# Designing a nanobody against a response regulator receiver domain

The target is a response regulator receiver domain protein from Acetobacteraceae, and the binder is a 126-residue nanobody.

Target sequence: MVAHLPDDDTQPTILVVEDETVVRMVTVAMLEDMGFRAEEAANANAAIACLNPARGRPRAVLLDINVPGAQGRDMVSEIRAVWPDLPVVIASGADPEELRLRFRGRQQIDILPKPYANAELRDALGRLGL

Starting nanobody: EVQLVESGGGLVQPGGSLRLSCAASGRTSSLIVMAWFRQAPGQEREFVAGILVPVGKTLYADSVRGRFTNSRDNSKNTLYLQMNSLRAEDTAVYYCAATDLVDGSRHRSESLYDYWGQGTLVTVSS

The predicted pose of the binder on its target:
């Protein structure tokens, strides 16, 4: 009897946008342990370049809204100009309540306060369907 | 829920060596950083060395780089600090610390760490 394998032969990809090397390295390791592939960007422009349709759609973006080049930009709108419904986890040290107000009404957004643990990252992704 | 126990401190002459151990027990599988801090009399605790557990990368304070080596046992849960070329200014109580939090800007700050050992005294004296 042939056992059916999961339908997805490719691990889903999370784009990690984070400028601090330590946080990015550890976060990638945590995502890989969860069964994801990770693409990395250290600044706003690199993040947008990684979203190029020719590279394929990531399953979600984990976005530090304070990476270099992001000041004064609406990064979620820029991401969604390329992929309109792409889920985004916002990682920030800012007040979570302020962030929830800032992103009120936007679908498929979750807030992940920094600093975060493995369980908090897992939970944030889970709330977005991952 | 994580317990840390240091050992290996003692009296050593300048230029000598010591190896400190930190045994971790309890819910250790979620630890992100394990680190050594030290506190000399009248001083604040300062970062000495750390390891990013998921990736195995070691970090050092500038004052100990090249003299101290941080490592972790593959059987897990024990952190080592090999201290070579010891100097009088290395005299301090050495503390093992750990956290399950990711924070690139604070891994050198004691405030990131929720779990602490009781400390082991290192005295470097002729």
């Amino acid at each position: 009897m042939v056992a059916h394998l999961p339908d997805d032969d490719t691990q889903p990809t999370i784009l990690v946008v984070e400028d601090e090397t330590v946080v990015r390295m550890v976060t990638v390791a945590m995502l890989e342990d969860m069964g994801f592939r990770a693409e990395e960007a250290a600044n706003a422009n690199a993040a947008i370049a990684c979203l190029n349709p020719a590279r394929g759609r990531p399953r979600a973006v984990l976005l530090d809204i304070n990476v270099p080049g992001a000041q004064g930009r609406d990064m979620v709108s820029e991401i969604r100009a390329v992929w309109p419904d792409l889920p985004v986890v916002i990682a920030s040290g800012a007040d979570p309540e302020e962030l929830r107000l800032r992103f009120r009404g936007r679908q498929q957004i979750d807030i992940l306060p920094k600093p975060y643990a493995n369980a908090e990252l897992r939970d944030a992704l889970g709330r977005l369907g991952l | 829920e994580v317990q840390l126990v240091e050992s290996g401190g003692g009296l050593v002459q300048p230029g000598g060596s010591l190896r400190l151990s930190c045994a971790a027990s309890g819910r250790t599988s979620s630890l992100i950083v394990m680190a050594w801090f030290r506190q000399a009399p009248g001083q604040e605790r300062e970062f000495v060395a750390g390891i990013l557990v998921p990736v195995g990368k070691t970090l050092y304070a500038d004052s100990v780089r090249g003299r101290f080596t941080n490592s972790r046992d593959n059987s897990k849960n024990t952190l080592y600090l090999q201290m070579n070329s010891l100097r009088a200014e290395d005299t301090a109580v050495y503390y093992c610390a750990a956290t399950d939090l990711v924070d690139g800007s604070r891994h050198r700050s004691e405030s990131l760490y929720d779990y602490w050992g009781q400390g082991t005294l290192v005295t470097v004296s002729s």

The target's site combines helical residues (Val22, Val23, Met25, Val26, Thr27, Ala29, Met30, Asn118) with loop residues (Glu20, Lys114, Pro115, Tyr116, Ala117). Numbering is sequential along each chain and follows no antibody scheme.

All structures and binding effects here are computed, not measured. Each design edits the baseline, the best design so far, and is compared with it.

## 1. I32N and K57L

The nanobody's Ile32, in CDR1, rests on target Val26, while Lys57, in CDR2, lies against target Met25. With both replaced, predicted affinity is much lower. No reliable bound arrangement emerges. Polar asparagine may be a poor partner for valine, but either edit could be responsible.

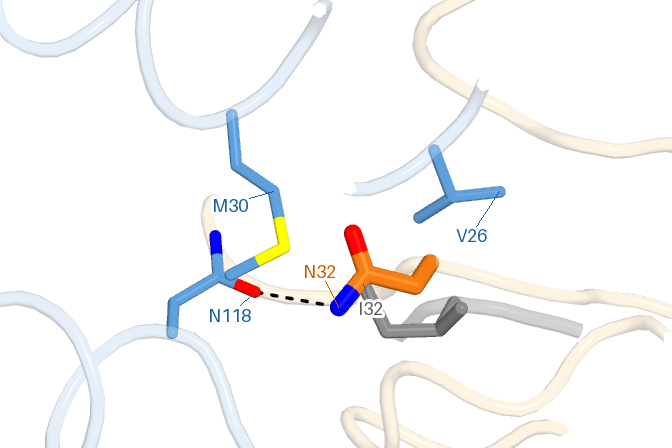
I32N near target Val26, Met30 and Asn118, with the old side chain gray, the new one orange and target residues blue. In every panel, a dashed line is a polar contact in that particular model; some don't hold up in repeat predictions, and the text doesn't count them.

## 2. L101H

Leu101, in CDR3, sits against the target's Pro115 and Tyr116. Histidine here is predicted to weaken binding, and the nanobody's placement becomes uncertain. The more polar imidazole probably covers these rings less well than leucine.

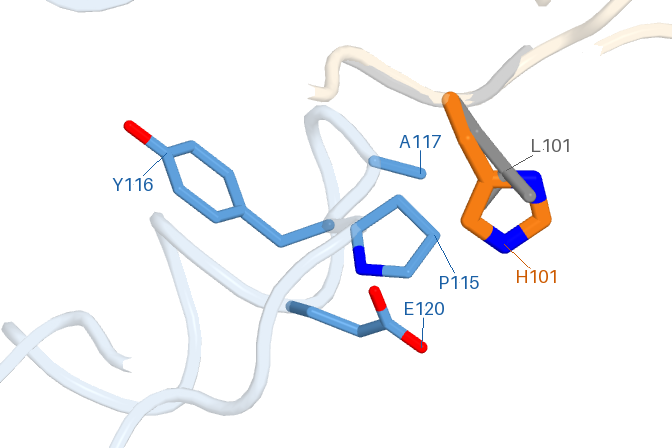
L101H with target Pro115, Tyr116, Ala117 and Glu120.

## 3. L112Y

Leu112, further along CDR3, has no consistent contact with the target. Predicted affinity is lower with tyrosine. The complex cannot be modelled with confidence, and the contacts offer no explanation.

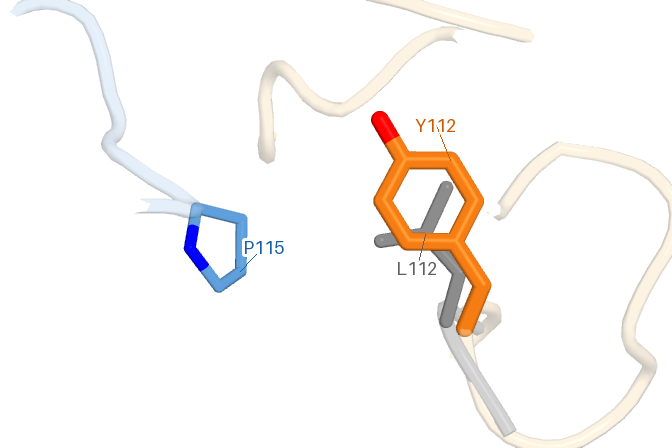
L112Y beside target Pro115.

## 4. D103Q

Asp103 of CDR3 leans on target Pro115. The change to glutamine is predicted to weaken binding and leaves no dependable model of the complex. Aspartate's short, charged side chain may help shape the loop.

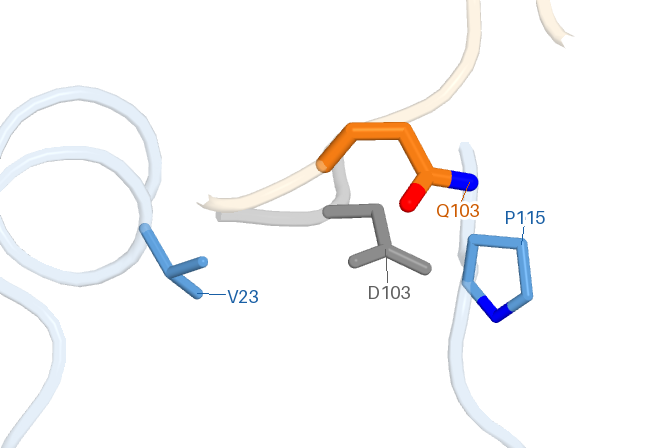
D103Q with target Val23 and Pro115.

## 5. L52Y and D100I

Leu52, in CDR2, covers target Val22 and Val26; Asp100, in CDR3, only grazes target Tyr116, Ala117 and Asn118. Predicted affinity is higher, and this design becomes the baseline.

Tyr52 covers the same valines, Ile100 settles against Ala117, and the nanobody's Val55 now reaches Val26. A broad ring on the helix and a hydrocarbon replacing a charge beside alanine could both improve nonpolar packing, though their contributions cannot be separated.

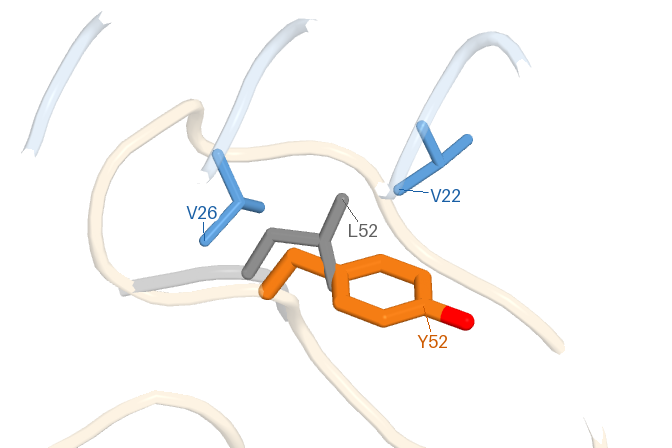
L52Y against target Val22 and Val26.

## 6. Y52E and R106H

Tyr52 lies across the target's Val22 and Val26, whereas Arg106 of CDR3 just brushes target Pro115. Together the edits are predicted to weaken binding greatly. The binding mode is unresolved. Burying glutamate against valines is a plausible cost, although His106 may contribute.

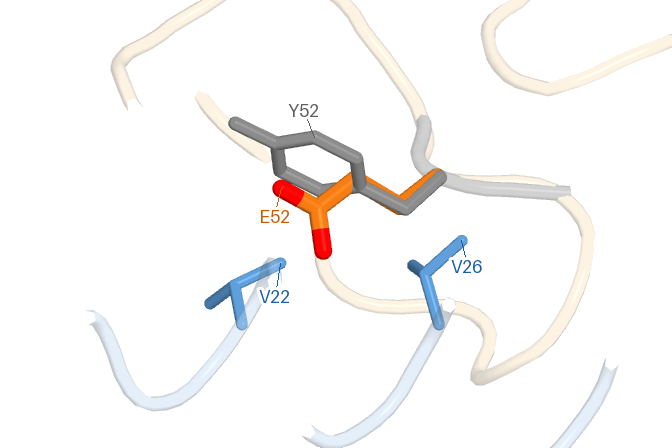
Y52E, laid onto the earlier design's pose, near target Val22 and Val26.

## 7. Y52T

This edit alone replaces the ring that covers target Val22 and Val26. Predicted affinity is far lower. Thr52 still touches Val26 but loses Val22, which suggests that this position needs a side chain large enough to span both.

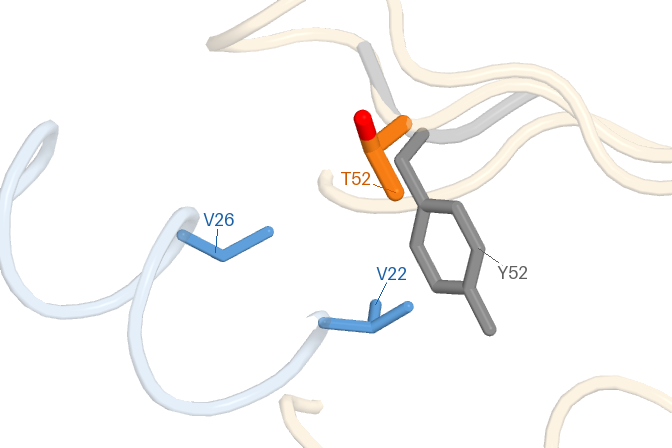
Y52T with target Val22 and Val26.

## 8. G104V

Gly104, in CDR3, makes only glancing contact with target Glu20 and Val23. With valine, predicted affinity is lower.

Val104 meets target Val22 and Val23, but the nanobody's Leu101 comes away from target Tyr116. Valine branches close to the backbone and may distort the loop, so a new contact can come at the expense of an existing one.

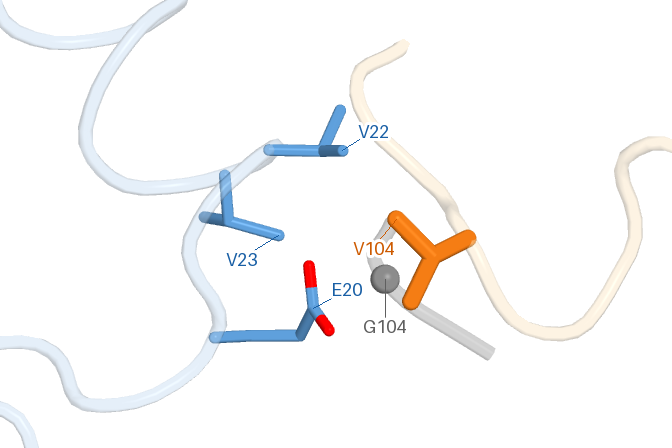
G104V with target Glu20, Val22 and Val23.

## 9. D103S and G104F

Asp103 rests on target Pro115, and Gly104 skims target Glu20 and Val23. The pair of edits is predicted to weaken binding sharply.

Ser103 keeps the proline contact, and Phe104 reaches target Val22, Val23 and Val26, so the contacts do not explain the drop. Losing aspartate may matter, as in design 4, but neither edit is isolated.

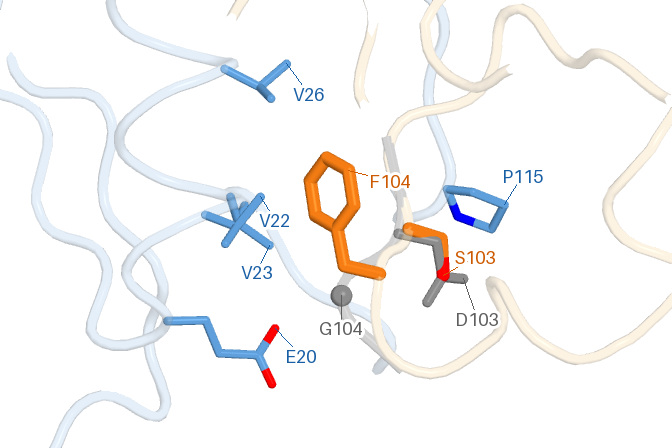
G104F and D103S with target Glu20, Val22, Val23, Val26 and Pro115.

## 10. V102K and G104F

Val102 of CDR3 nestles among target Val23, Met30 and Tyr116, and its backbone hydrogen-bonds to that of Tyr116. Gly104 lies lightly against target Glu20 and Val23. Predicted affinity is much lower for this design.

No trustworthy placement is found. Lysine would bring a charge into nonpolar surroundings, a likely penalty, although Phe104 may share the blame.

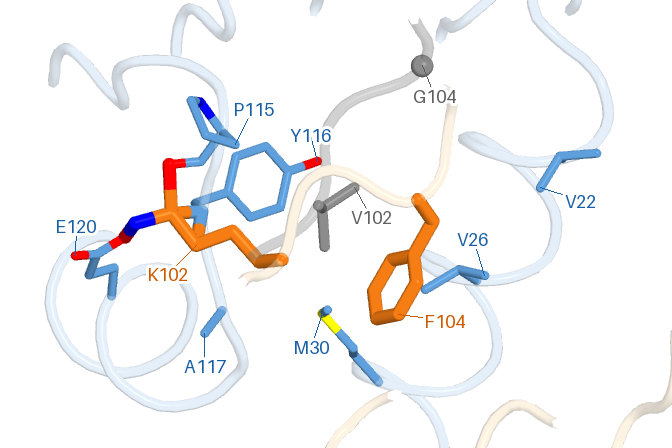
V102K and G104F with target Val22, Val26, Met30, Pro115, Tyr116, Ala117 and Glu120.

## 11. Y52Q, D103L and G104R

Tyr52 covers target Val22 and Val26, Asp103 touches Pro115, and Gly104 grazes Glu20 and Val23. Replacing all three is predicted to weaken binding severely, and the docking is uncertain. Polar glutamine on the valines, the missing aspartate and a charged arginine near Val23 are all possible causes.

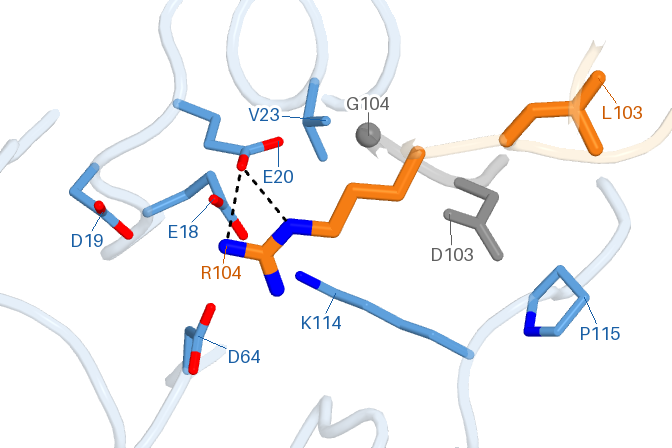
G104R and D103L with target Glu18, Asp19, Glu20, Val23, Asp64, Lys114 and Pro115.

## 12. V102F

Val102 contacts target Val23, Met30 and Tyr116, with a backbone hydrogen bond to the last. Phenylalanine is predicted to strengthen binding and is carried into the baseline.

Phe102 preserves these interactions and also reaches Val26. Elsewhere, the nanobody's Asp103 gains target Lys114 and Leu112 gains Pro115, while Ile32 leaves Val26. The larger ring probably fills the nonpolar space between the target's helix and loop more completely.

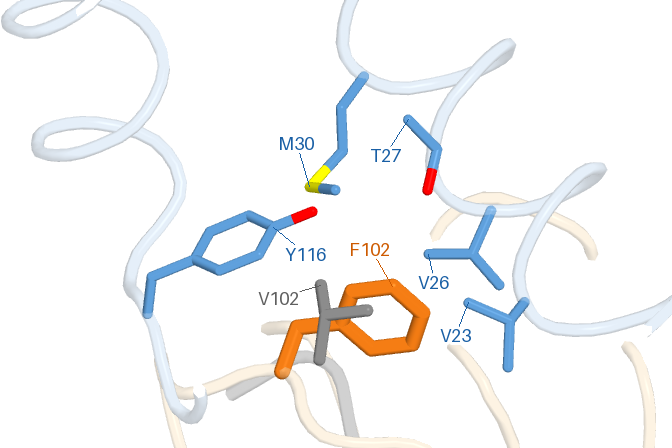
V102F among target Val23, Val26, Thr27, Met30 and Tyr116.

## 13. L112P

In the current baseline, Leu112 touches target Pro115. With proline in its place, predicted affinity is far lower.

Pro112 has no lasting target contact, and the nanobody's Asp103 loses target Lys114. Proline restricts the backbone and may reshape CDR3. Since tyrosine also lowered predicted affinity, leucine may help support the loop.

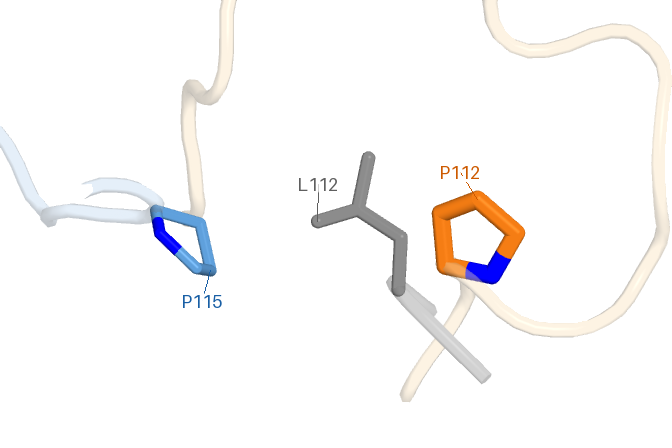
L112P beside target Pro115.

## 14. Y52P, F102L and G104S

Tyr52 lies on target Val22 and Val26. Phe102 contacts Val23, Val26, Met30 and Tyr116, and Gly104 scarcely reaches Val23. The combination is predicted to weaken binding greatly.

The nanobody shifts, and Pro52 now meets target Met25, Val26 and Ala29. Leu102 keeps phenylalanine's partners and the backbone hydrogen bond. Ser104 hydrogen-bonds to target Glu18 and Lys114 and touches Glu20 and Val23.

The nanobody's Ile32 and Val33 gain Val26, and Phe47 gains Val22, but Val55 loses Met25 and Val26, and Ile100 loses Ala117. The new interactions apparently cannot offset the disturbed packing and the loss of both aromatic rings.

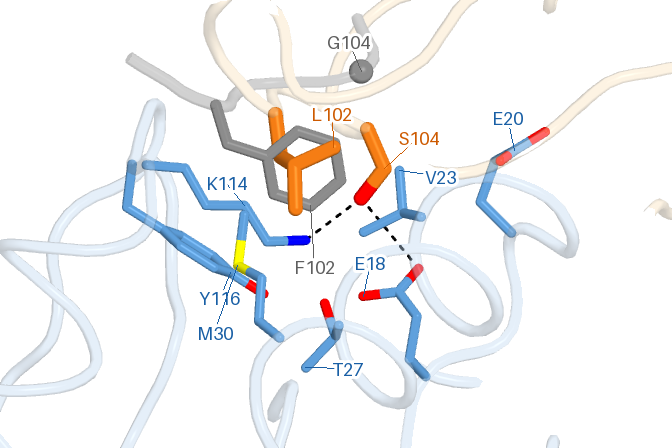
F102L and G104S with target Glu18, Glu20, Val23, Thr27, Met30, Lys114 and Tyr116.

## 15. G56D, K57Y and G104Y

In this baseline, neither Gly56 nor Lys57 of CDR2 touches the target consistently, and Gly104 only brushes target Val23. Predicted affinity is higher, so all three edits are kept.

Asp56 makes no stable contact, Tyr57 rests on target Val22, and Tyr104 spreads over Glu20, Val22 and Val23. Meanwhile, the nanobody's Leu101 loses a contact with Ala117, and Asp103 loses Lys114. The tyrosines plausibly extend coverage of the helix, with a hydroxyl suited to the polar edge near Glu20, but no single edit can take the credit.

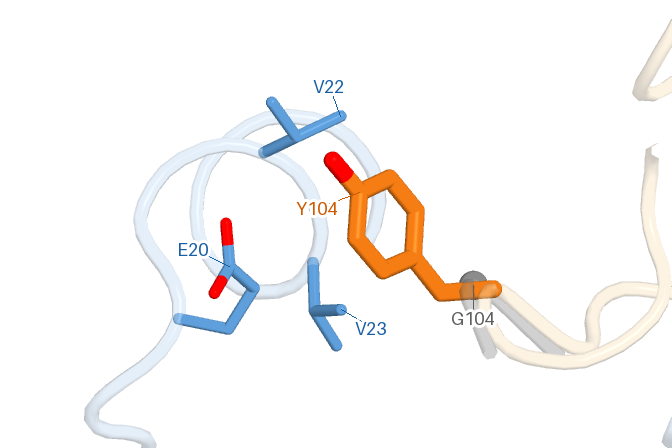
G104Y against target Glu20, Val22 and Val23.

## What this target wants from a binder

Design 15 is the best overall, carrying L52Y, G56D, K57Y, D100I, V102F and G104Y. Its interface is confidently modelled, and its predicted affinity is much higher than that of the starting nanobody.

Final nanobody: EVQLVESGGGLVQPGGSLRLSCAASGRTSSLIVMAWFRQAPGQEREFVAGIYVPVDYTLYADSVRGRFTNSRDNSKNTLYLQMNSLRAEDTAVYYCAATILFDYSRHRSESLYDYWGQGTLVTVSS

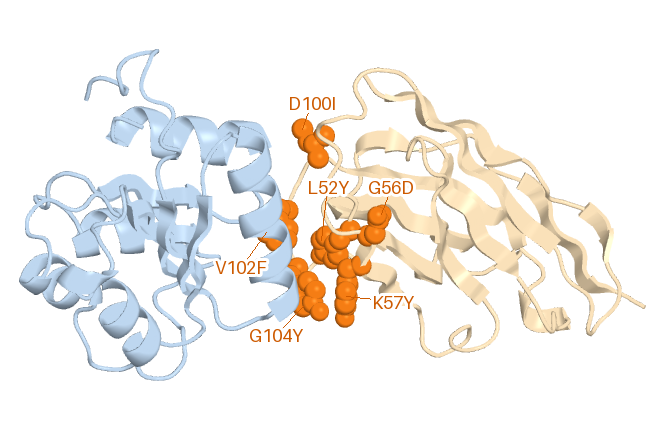
The final complex, with the target pale blue, the nanobody pale orange and side chains that differ from the start as orange spheres.

The predictions favor broad nonpolar coverage of the target's helix. The clearest evidence is for a large side chain such as tyrosine at nanobody position 52, spanning Val22 and Val26, and for phenylalanine at 102, lying among Val23, Val26, Met30 and Tyr116 with its backbone hydrogen bond intact. Around them, the nanobody's Ile32 meets Met30, and Val55 covers Met25 and Val26.

Along the target's loop, the predictions favor keeping the nanobody's Leu101, Asp103 and Leu112, all against Pro115. Ile100, Tyr57 and Tyr104 extend the interface, but they were tested only in combination with other edits.

The predictions argue against small or polar side chains at 52, histidine at 101, glutamine at 103, valine at 104, and proline or tyrosine at 112. A charge at 102 also looks unfavorable, though it was never tested alone. Added contacts are no guarantee of higher predicted affinity, especially when they displace existing packing.